# Mutations in a minibinder against a DUF86 domain-containing protein

The target was a DUF86 domain-containing protein from Campylobacterales.

Target sequence: MSDLRDAERVQTIIEKINLILEIVDESDGIVAALSDTKLKRPAILMHLVAMAEQFEKLKNDAAFTILTHFDREDLKGSYDIRNFIAHDYEGINLPIIEMVIREKLPHIRLCAIEALKVTENQPAI

Starting binder sequence: MDEDQNQHVFELFLSYARGMVEKSKETGEDLIPEAKETRDMMLAKYGDGLSDEQREEILSVFN

The predicted pose of the binder on its target:
Amino acid sequence: MSDLRDAERVQTIIEKINLILEIVDESDGIVAALSDTKLKRPAILMHLVAMAEQFEKLKNDAAFTILTHFDREDLKGSYDIRNFIAHDYEGINLPIIEMVIREKLPHIRLCAIEALKVTENQPAI
Amino acid sequence: MDEDQNQHVFELFLSYARGMVEKSKETGEDLIPEAKETRDMMLAKYGDGLSDEQREEILSVFN
Repeated sequence: MSDLRDAERVQTIIEKINLILEIVDESDGIVAALSDTKLKRPAILMHLVAMAEQFEKLKNDAAFTILTHFDREDLKGSYDIRNFIAHDYEGINLPIIEMVIREKLPHIRLCAIEALKVTENQPAI
Repeated sequence: MDEDQNQHVFELFLSYARGMVEKSKETGEDLIPEAKETRDMMLAKYGDGLSDEQREEILSVFN
């Protein structure tokens, strides 16, 4: 039963990354998306927080089979970015958010897709 | 718990949710179920640090 919940958490990670990338794709790039303080910036930041919360839940659930699919740097980065957003929202370093979207999210998405295959391939007994 | 952290996430969520409501009206695409999923996740993590009035505001933003 915990495997189904963990699979839903991985699916949520993928979903949140897809939503961020769609916002960027609808914009003239990442900087333009982050410049929209009314809709796109809040959505991107909220999706990053939601993604990071799923990684925290996986860690608390001791989902090591899933977590080994991700780079240790990226797992730490999700914790750091969540804290950065929650503590320093008014002074947000947008270049850091841009780097996360450009350099980290595509790889994290691929890792999550592979992790999901493991949870979905568990045979029925 | 850090009350400033809870306040920042509360304000971020409301900004996000209002944007989703407005985009849903503008495009005709129903974005409210997605926003409600995010609401429930946010309340599960940060809700204990919110006042009853803040919690009601979050629950009513989609009405």

All structures and binding effects described here were predicted by computation, and none was measured at the bench.

## Round 1: Y16W

Y16W made predicted binding weaker than that of the starting design, the first parent. Y16, on binder helix 1, had rested against target P42, A43 and M46. With tryptophan there, no reliable binding pose emerged, possibly because the larger ring did not fit this patch.

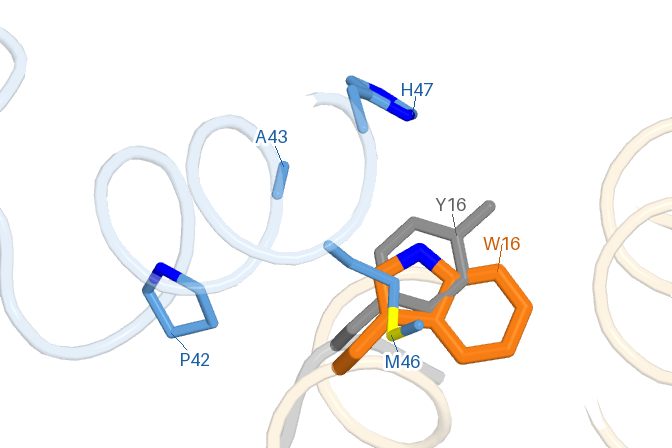
Y16W overlaid on the parent's pose, with the old side chain in gray, the new one in orange and target P42, A43, M46 and H47 in blue. Only one of the repeated predictions is pictured each time, with dashes for its possible hydrogen bonds; the description keeps to bonds found in a majority of the models.

## Round 2: E34L

With E34L introduced, the binder's predicted affinity for the target fell, and the parent was retained. E34, on binder helix 2, had only grazed target L19 and H47, and the leucine variant could not be placed with confidence. Those faint contacts did not explain the loss.

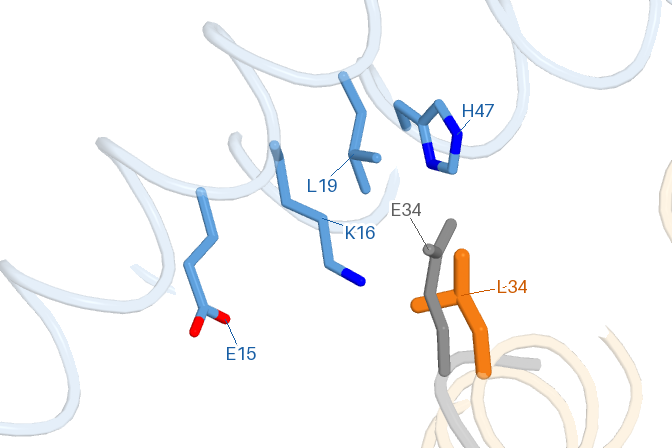
E34L beside target E15, K16, L19 and H47.

## Round 3: H8W

Introducing H8W left modelled binding about the same. Binder H8 had lain against target A86 and Y89, with a hydrogen bond to the A86 backbone. Tryptophan kept that bond and lay against target V49, I85 and A86, apparently an even trade. The mutation was not carried forward.

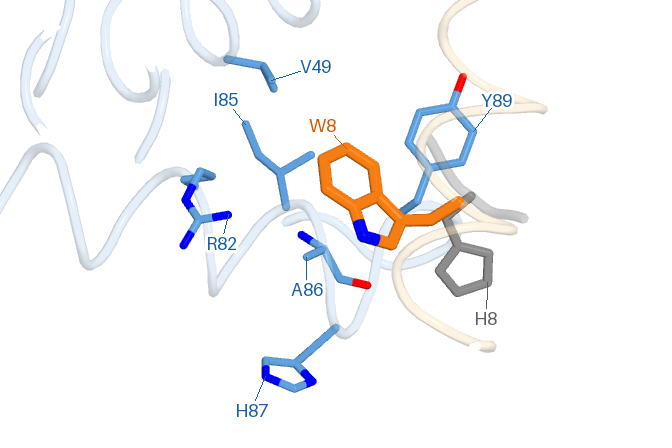
H8W with target V49, I85, A86 and Y89.

## Round 4: M41Y

M41Y weakened computed binding and was set aside. Methionine on binder helix 2 had packed against target A50 and E53, whereas the tyrosine variant had no dependable pose. A rigid ring may have followed this surface less well than a flexible chain.

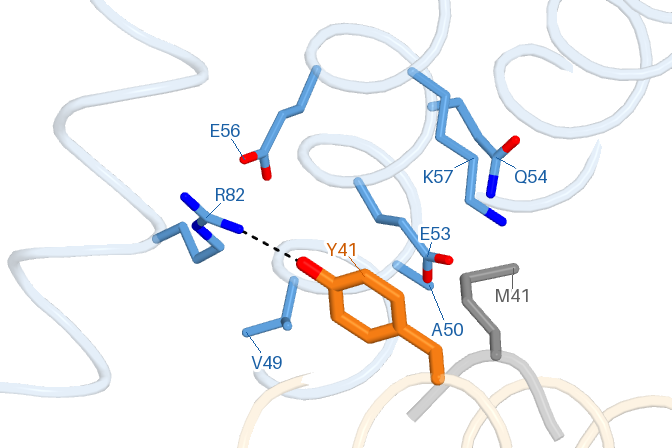
M41Y among target V49, A50, E53 and Q54.

## Round 5: M20Q

With M20Q in place, predicted affinity rose, and the variant became the parent. M20, on binder helix 1, had brushed target L39, and glutamine brushed both L39 and A43. A neutral polar group may have suited this edge of the interface, though such light contacts left the gain largely unexplained.

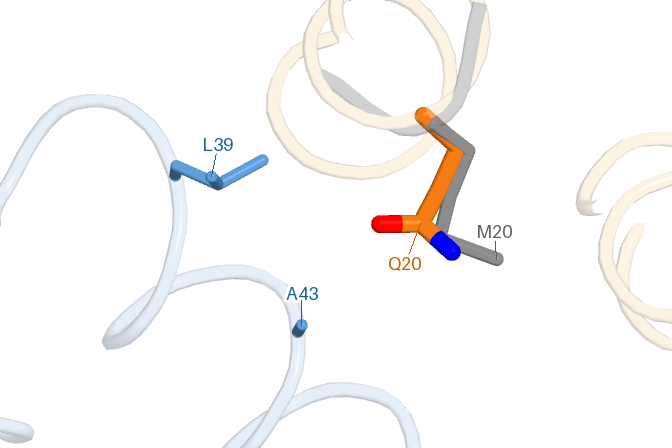
M20Q next to target L39 and A43.

## Round 6: Q20E

Introducing Q20E lowered predicted binding sharply, so glutamine stayed. Its light contact with target L39 and A43 gave way to an uncertain pose. Glutamate has nearly the same shape as glutamine, which suggested that negative charge was poorly tolerated beside these nonpolar residues.

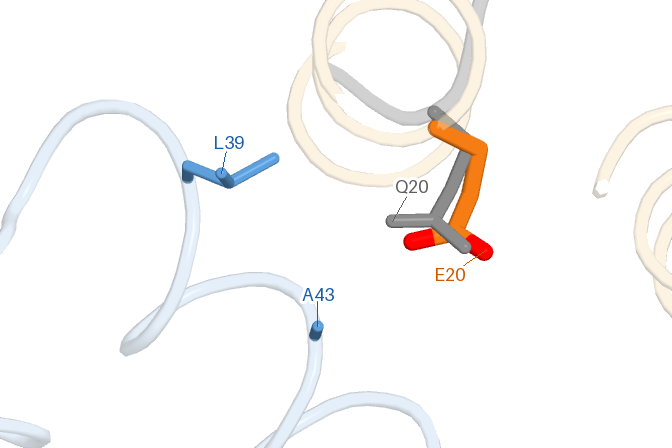
Q20E overlaid on the parent's pose, with target L39 and A43.

## Round 7: M41E

M41E made modelled binding much weaker and was dropped. Binder M41 had covered target A50 and E53, but the glutamate variant found no convincing placement. The mutation probably sacrificed nonpolar packing and also brought a negative charge up to that of target E53.

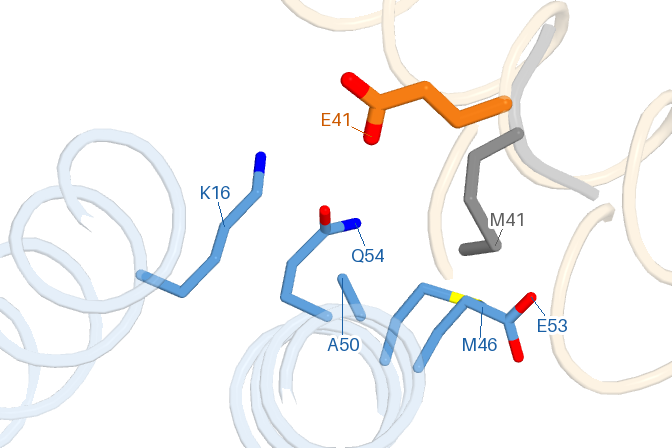
M41E overlaid on the parent's pose, with target M46, A50 and E53.

## Round 8: G19K

With G19K introduced, computed affinity fell steeply, and the parent was kept. G19, on binder helix 1, had sat just within reach of target K38 and L39. The lysine variant lacked a reliable pose, perhaps through crowding, with repulsion from target K38 as a possible added cost.

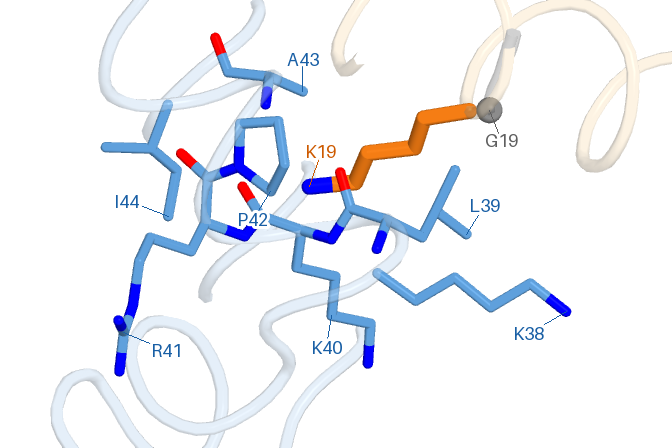
G19K overlaid on the parent's pose, with target K38, L39 and P42.

## Round 9: E37H

Introducing E37H left predicted binding essentially intact. E37, on binder helix 2, had been close to the like-charged target E15. Histidine removed that pairing and lightly touched target T12, E15 and K16, while binder M41 gained contact with target T12. The repulsion seemed to have cost little, and the parent kept E37.

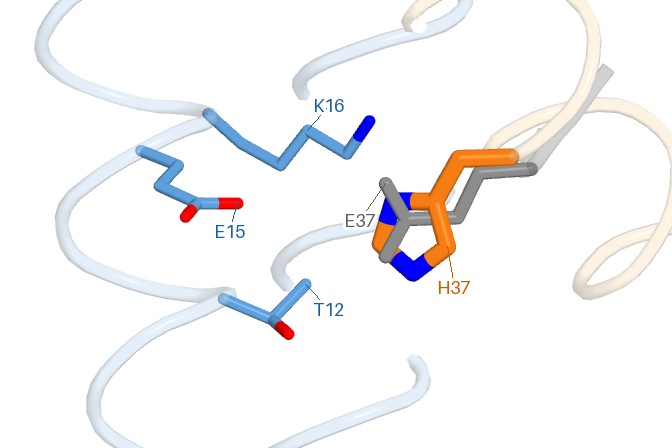
E37H near target T12, E15 and K16.

## Round 10: M1I

M1I made predicted binding far weaker and was not adopted. M1, in the loop at the binder's N-terminus, had no consistent contact with the target, yet the isoleucine variant could not be positioned reliably. The contacts offered no explanation.

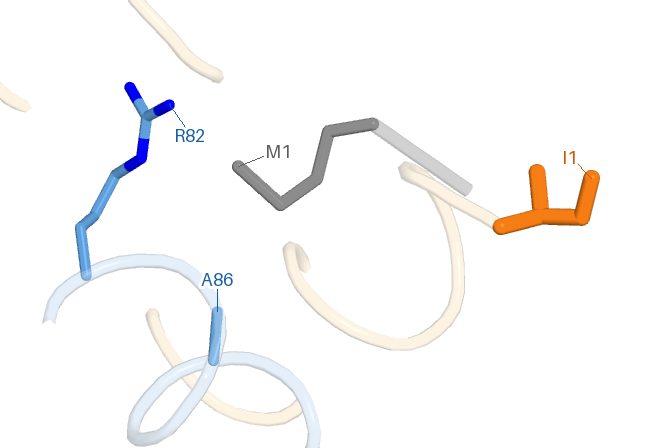
M1I overlaid on the parent's pose, with target R82 and A86.

## Round 11: Y16W

With Y16W introduced again, now alongside the inherited M20Q, modelled affinity fell far below the parent's. Binder Y16 had nestled against target P42, A43, M46 and H47, and tryptophan once more left the pose unresolved. This supported the idea of a patch closely fitted to tyrosine, which was retained.

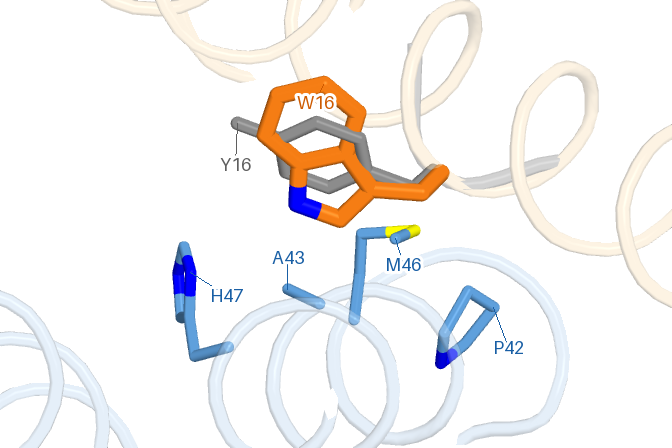
Y16W overlaid on the parent's pose, with target P42, A43, M46 and H47.

## Round 12: G19T

Introducing G19T greatly lowered computed binding, and glycine stayed. Where binder G19 had skimmed target K38 and L39, threonine yielded no trustworthy pose. Since a small neutral residue also fared badly, lack of space seemed a likelier shared cause than charge.

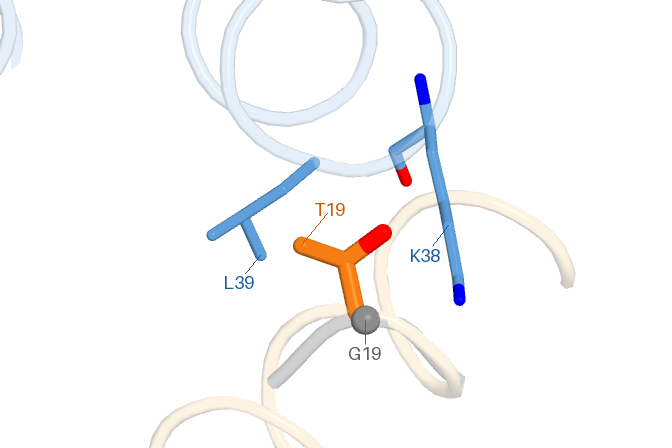
G19T overlaid on the parent's pose, with target K38 and L39.

## Round 13: K45I

K45I made predicted binding much weaker and was discarded. K45, on binder helix 2, had lain against target E53 and formed a salt bridge with target E56, despite the positive target R82 nearby. Isoleucine left the pose in doubt, suggesting that lysine's attraction to the acidic pair had outweighed that repulsion.

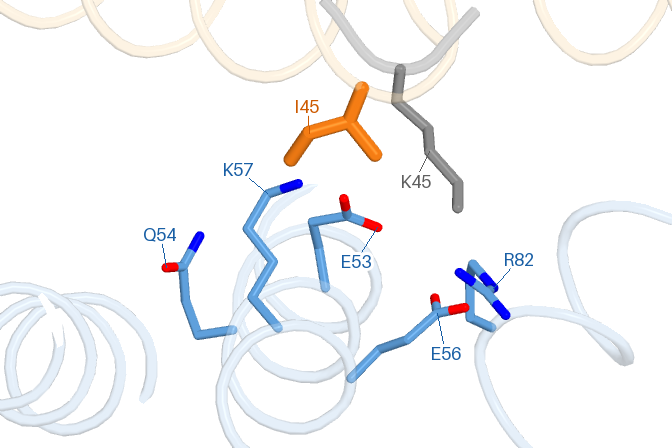
K45I overlaid on the parent's pose, with target E53, E56 and R82.

## Round 14: E11R

With E11R added, predicted affinity rose. E11, on binder helix 1, had made no lasting target contact, whereas arginine formed a salt bridge with target E90. The long, positive side chain apparently more than repaid a lost hydrogen bond between binder Q5 and target H87. E11R/M20Q became the parent.

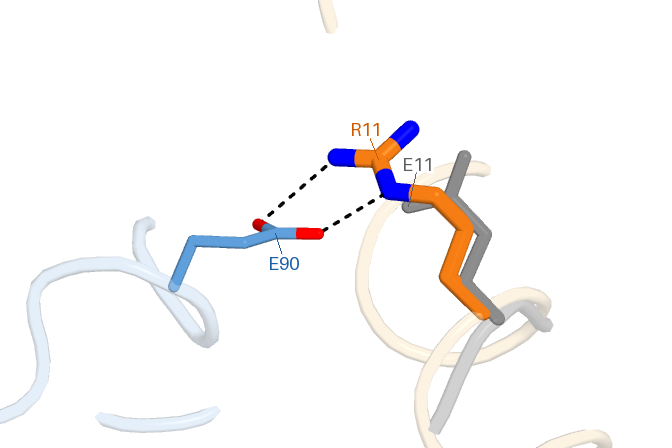
E11R with target E90.

## Round 15: V9L

Introducing V9L left computed binding about level. V9, on binder helix 1, had touched target A86, and leucine reached target V49 as well. Binder H8 gained a hydrogen bond to the target A86 backbone, binder R11 met target Y89, and binder M42 met target M46. These additions brought no clear benefit, so valine stayed.

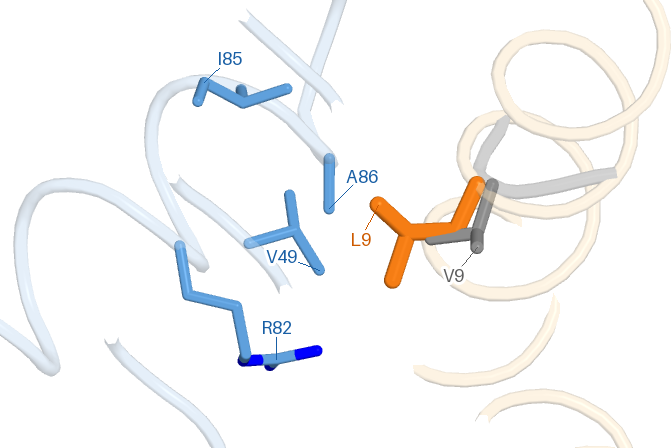
V9L beside target V49, R82, I85 and A86.

## Round 16: Y16L

Y16L made modelled binding far weaker, and the parent was unchanged. Tyrosine had spanned target P42, A43, M46 and H47, while the leucine variant had no credible pose. With both larger and smaller replacements disfavored, the site appeared to depend on tyrosine's particular shape or chemistry, beyond simple hydrophobicity.

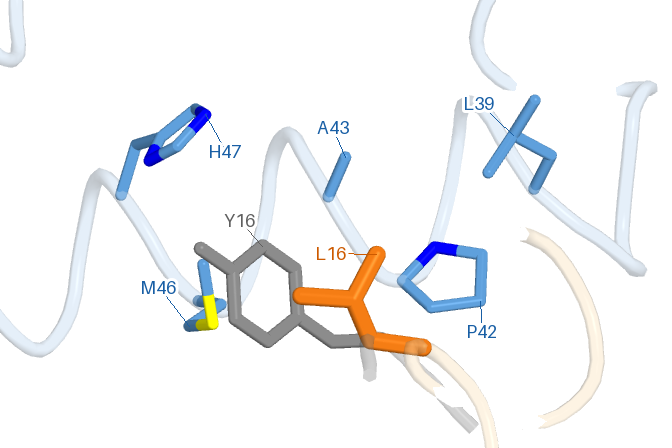
Y16L with target P42, A43, M46 and H47.

## Round 17: S15D

With S15D introduced, predicted affinity rose, and E11R/S15D/M20Q became the parent. S15, on binder helix 1, had rested on target P42. Aspartate kept that contact and added packing and a hydrogen bond with target Y89. Binder H8 and R11 also gained contact with Y89, while binder Y46 lost a hydrogen bond to target E53. The carboxylate, a good hydrogen-bond acceptor, may have helped secure the target tyrosine against the helix.

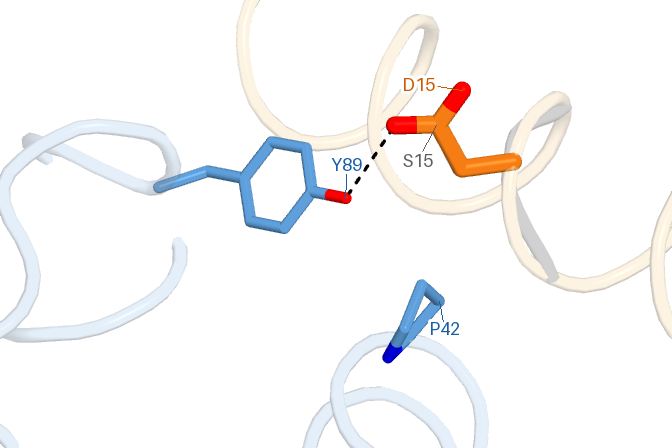
S15D next to target P42 and Y89.

## Round 18: G19N

Introducing G19N lowered predicted binding by a wide margin, so it was not kept. Glycine had only grazed target K38 and L39. Asparagine hydrogen-bonded to the K38 backbone and pressed against L39, but binder K23 lost its own packing on L39. As with lysine and threonine, added bulk probably hindered the helix's close approach.

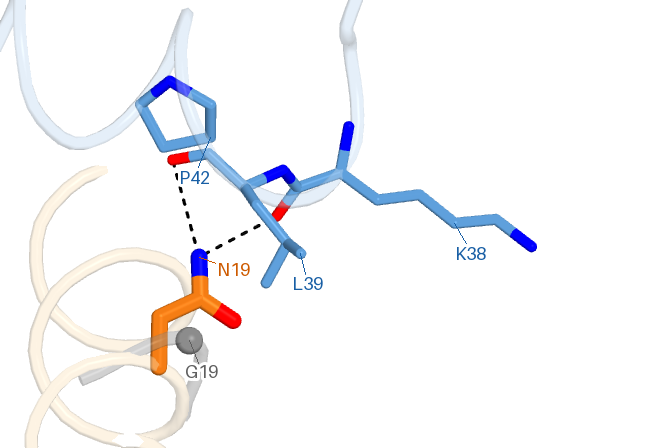
G19N beside target K38, L39 and P42.

## Final design: E11R/S15D/M20Q

The best design of the series carried E11R/S15D/M20Q. Its predicted binding was far better than that of the starting design, and its interface was modelled with confidence.

Final binder sequence: MDEDQNQHVFRLFLDYARGQVEKSKETGEDLIPEAKETRDMMLAKYGDGLSDEQREEILSVFN

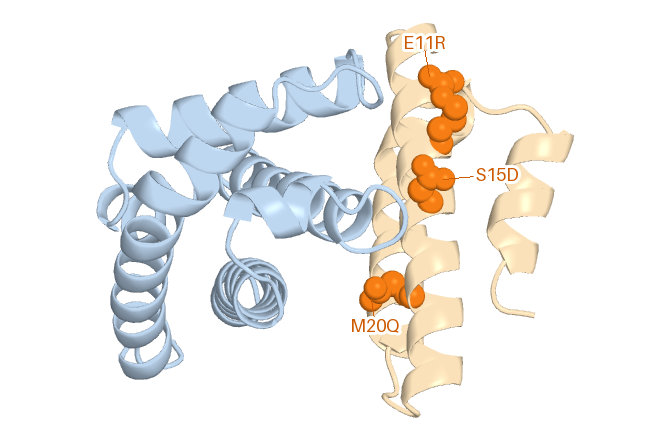
The whole final complex, with the target in pale blue, the binder in pale orange and the E11R/S15D/M20Q side chains as orange spheres.

## What the predictions favored for this target

The predictions favored a nonpolar core around target P42 and M46, supplied by binder L12, F13, Y16 and T38. Of these, only position 16 was varied, and it preferred tyrosine to both tryptophan and leucine.

Beside that core, the target loop bearing Y89 and E90 rewarded complementary polar groups: a long, positive arginine at binder position 11 and a hydrogen-bonding aspartate at 15. Binder Q5, H8 and V9 covered target A86, where larger residues at 8 or 9 were tolerated without improving predicted binding. Near target L39, the preferred binder residues were glycine at 19 and neutral glutamine at 20, with binder K23 forming a salt bridge to target E26.

On binder helix 2, the models favored flexible methionine at 41 and lysine at 45, facing target E53 and E56. They also favored glutamate at 34, whose salt bridge with target K16 in the final complex offered a possible reason for the cost of E34L.

The binder changes to avoid, by these predictions, were added bulk at 19, negative charge at 20 or 41, tyrosine at 41, and nonpolar replacements for the charges at 34 and 45. Isoleucine at position 1 was also disfavored, for no evident reason. Extra contacts alone were an unreliable guide to predicted binding, as V9L and G19N showed.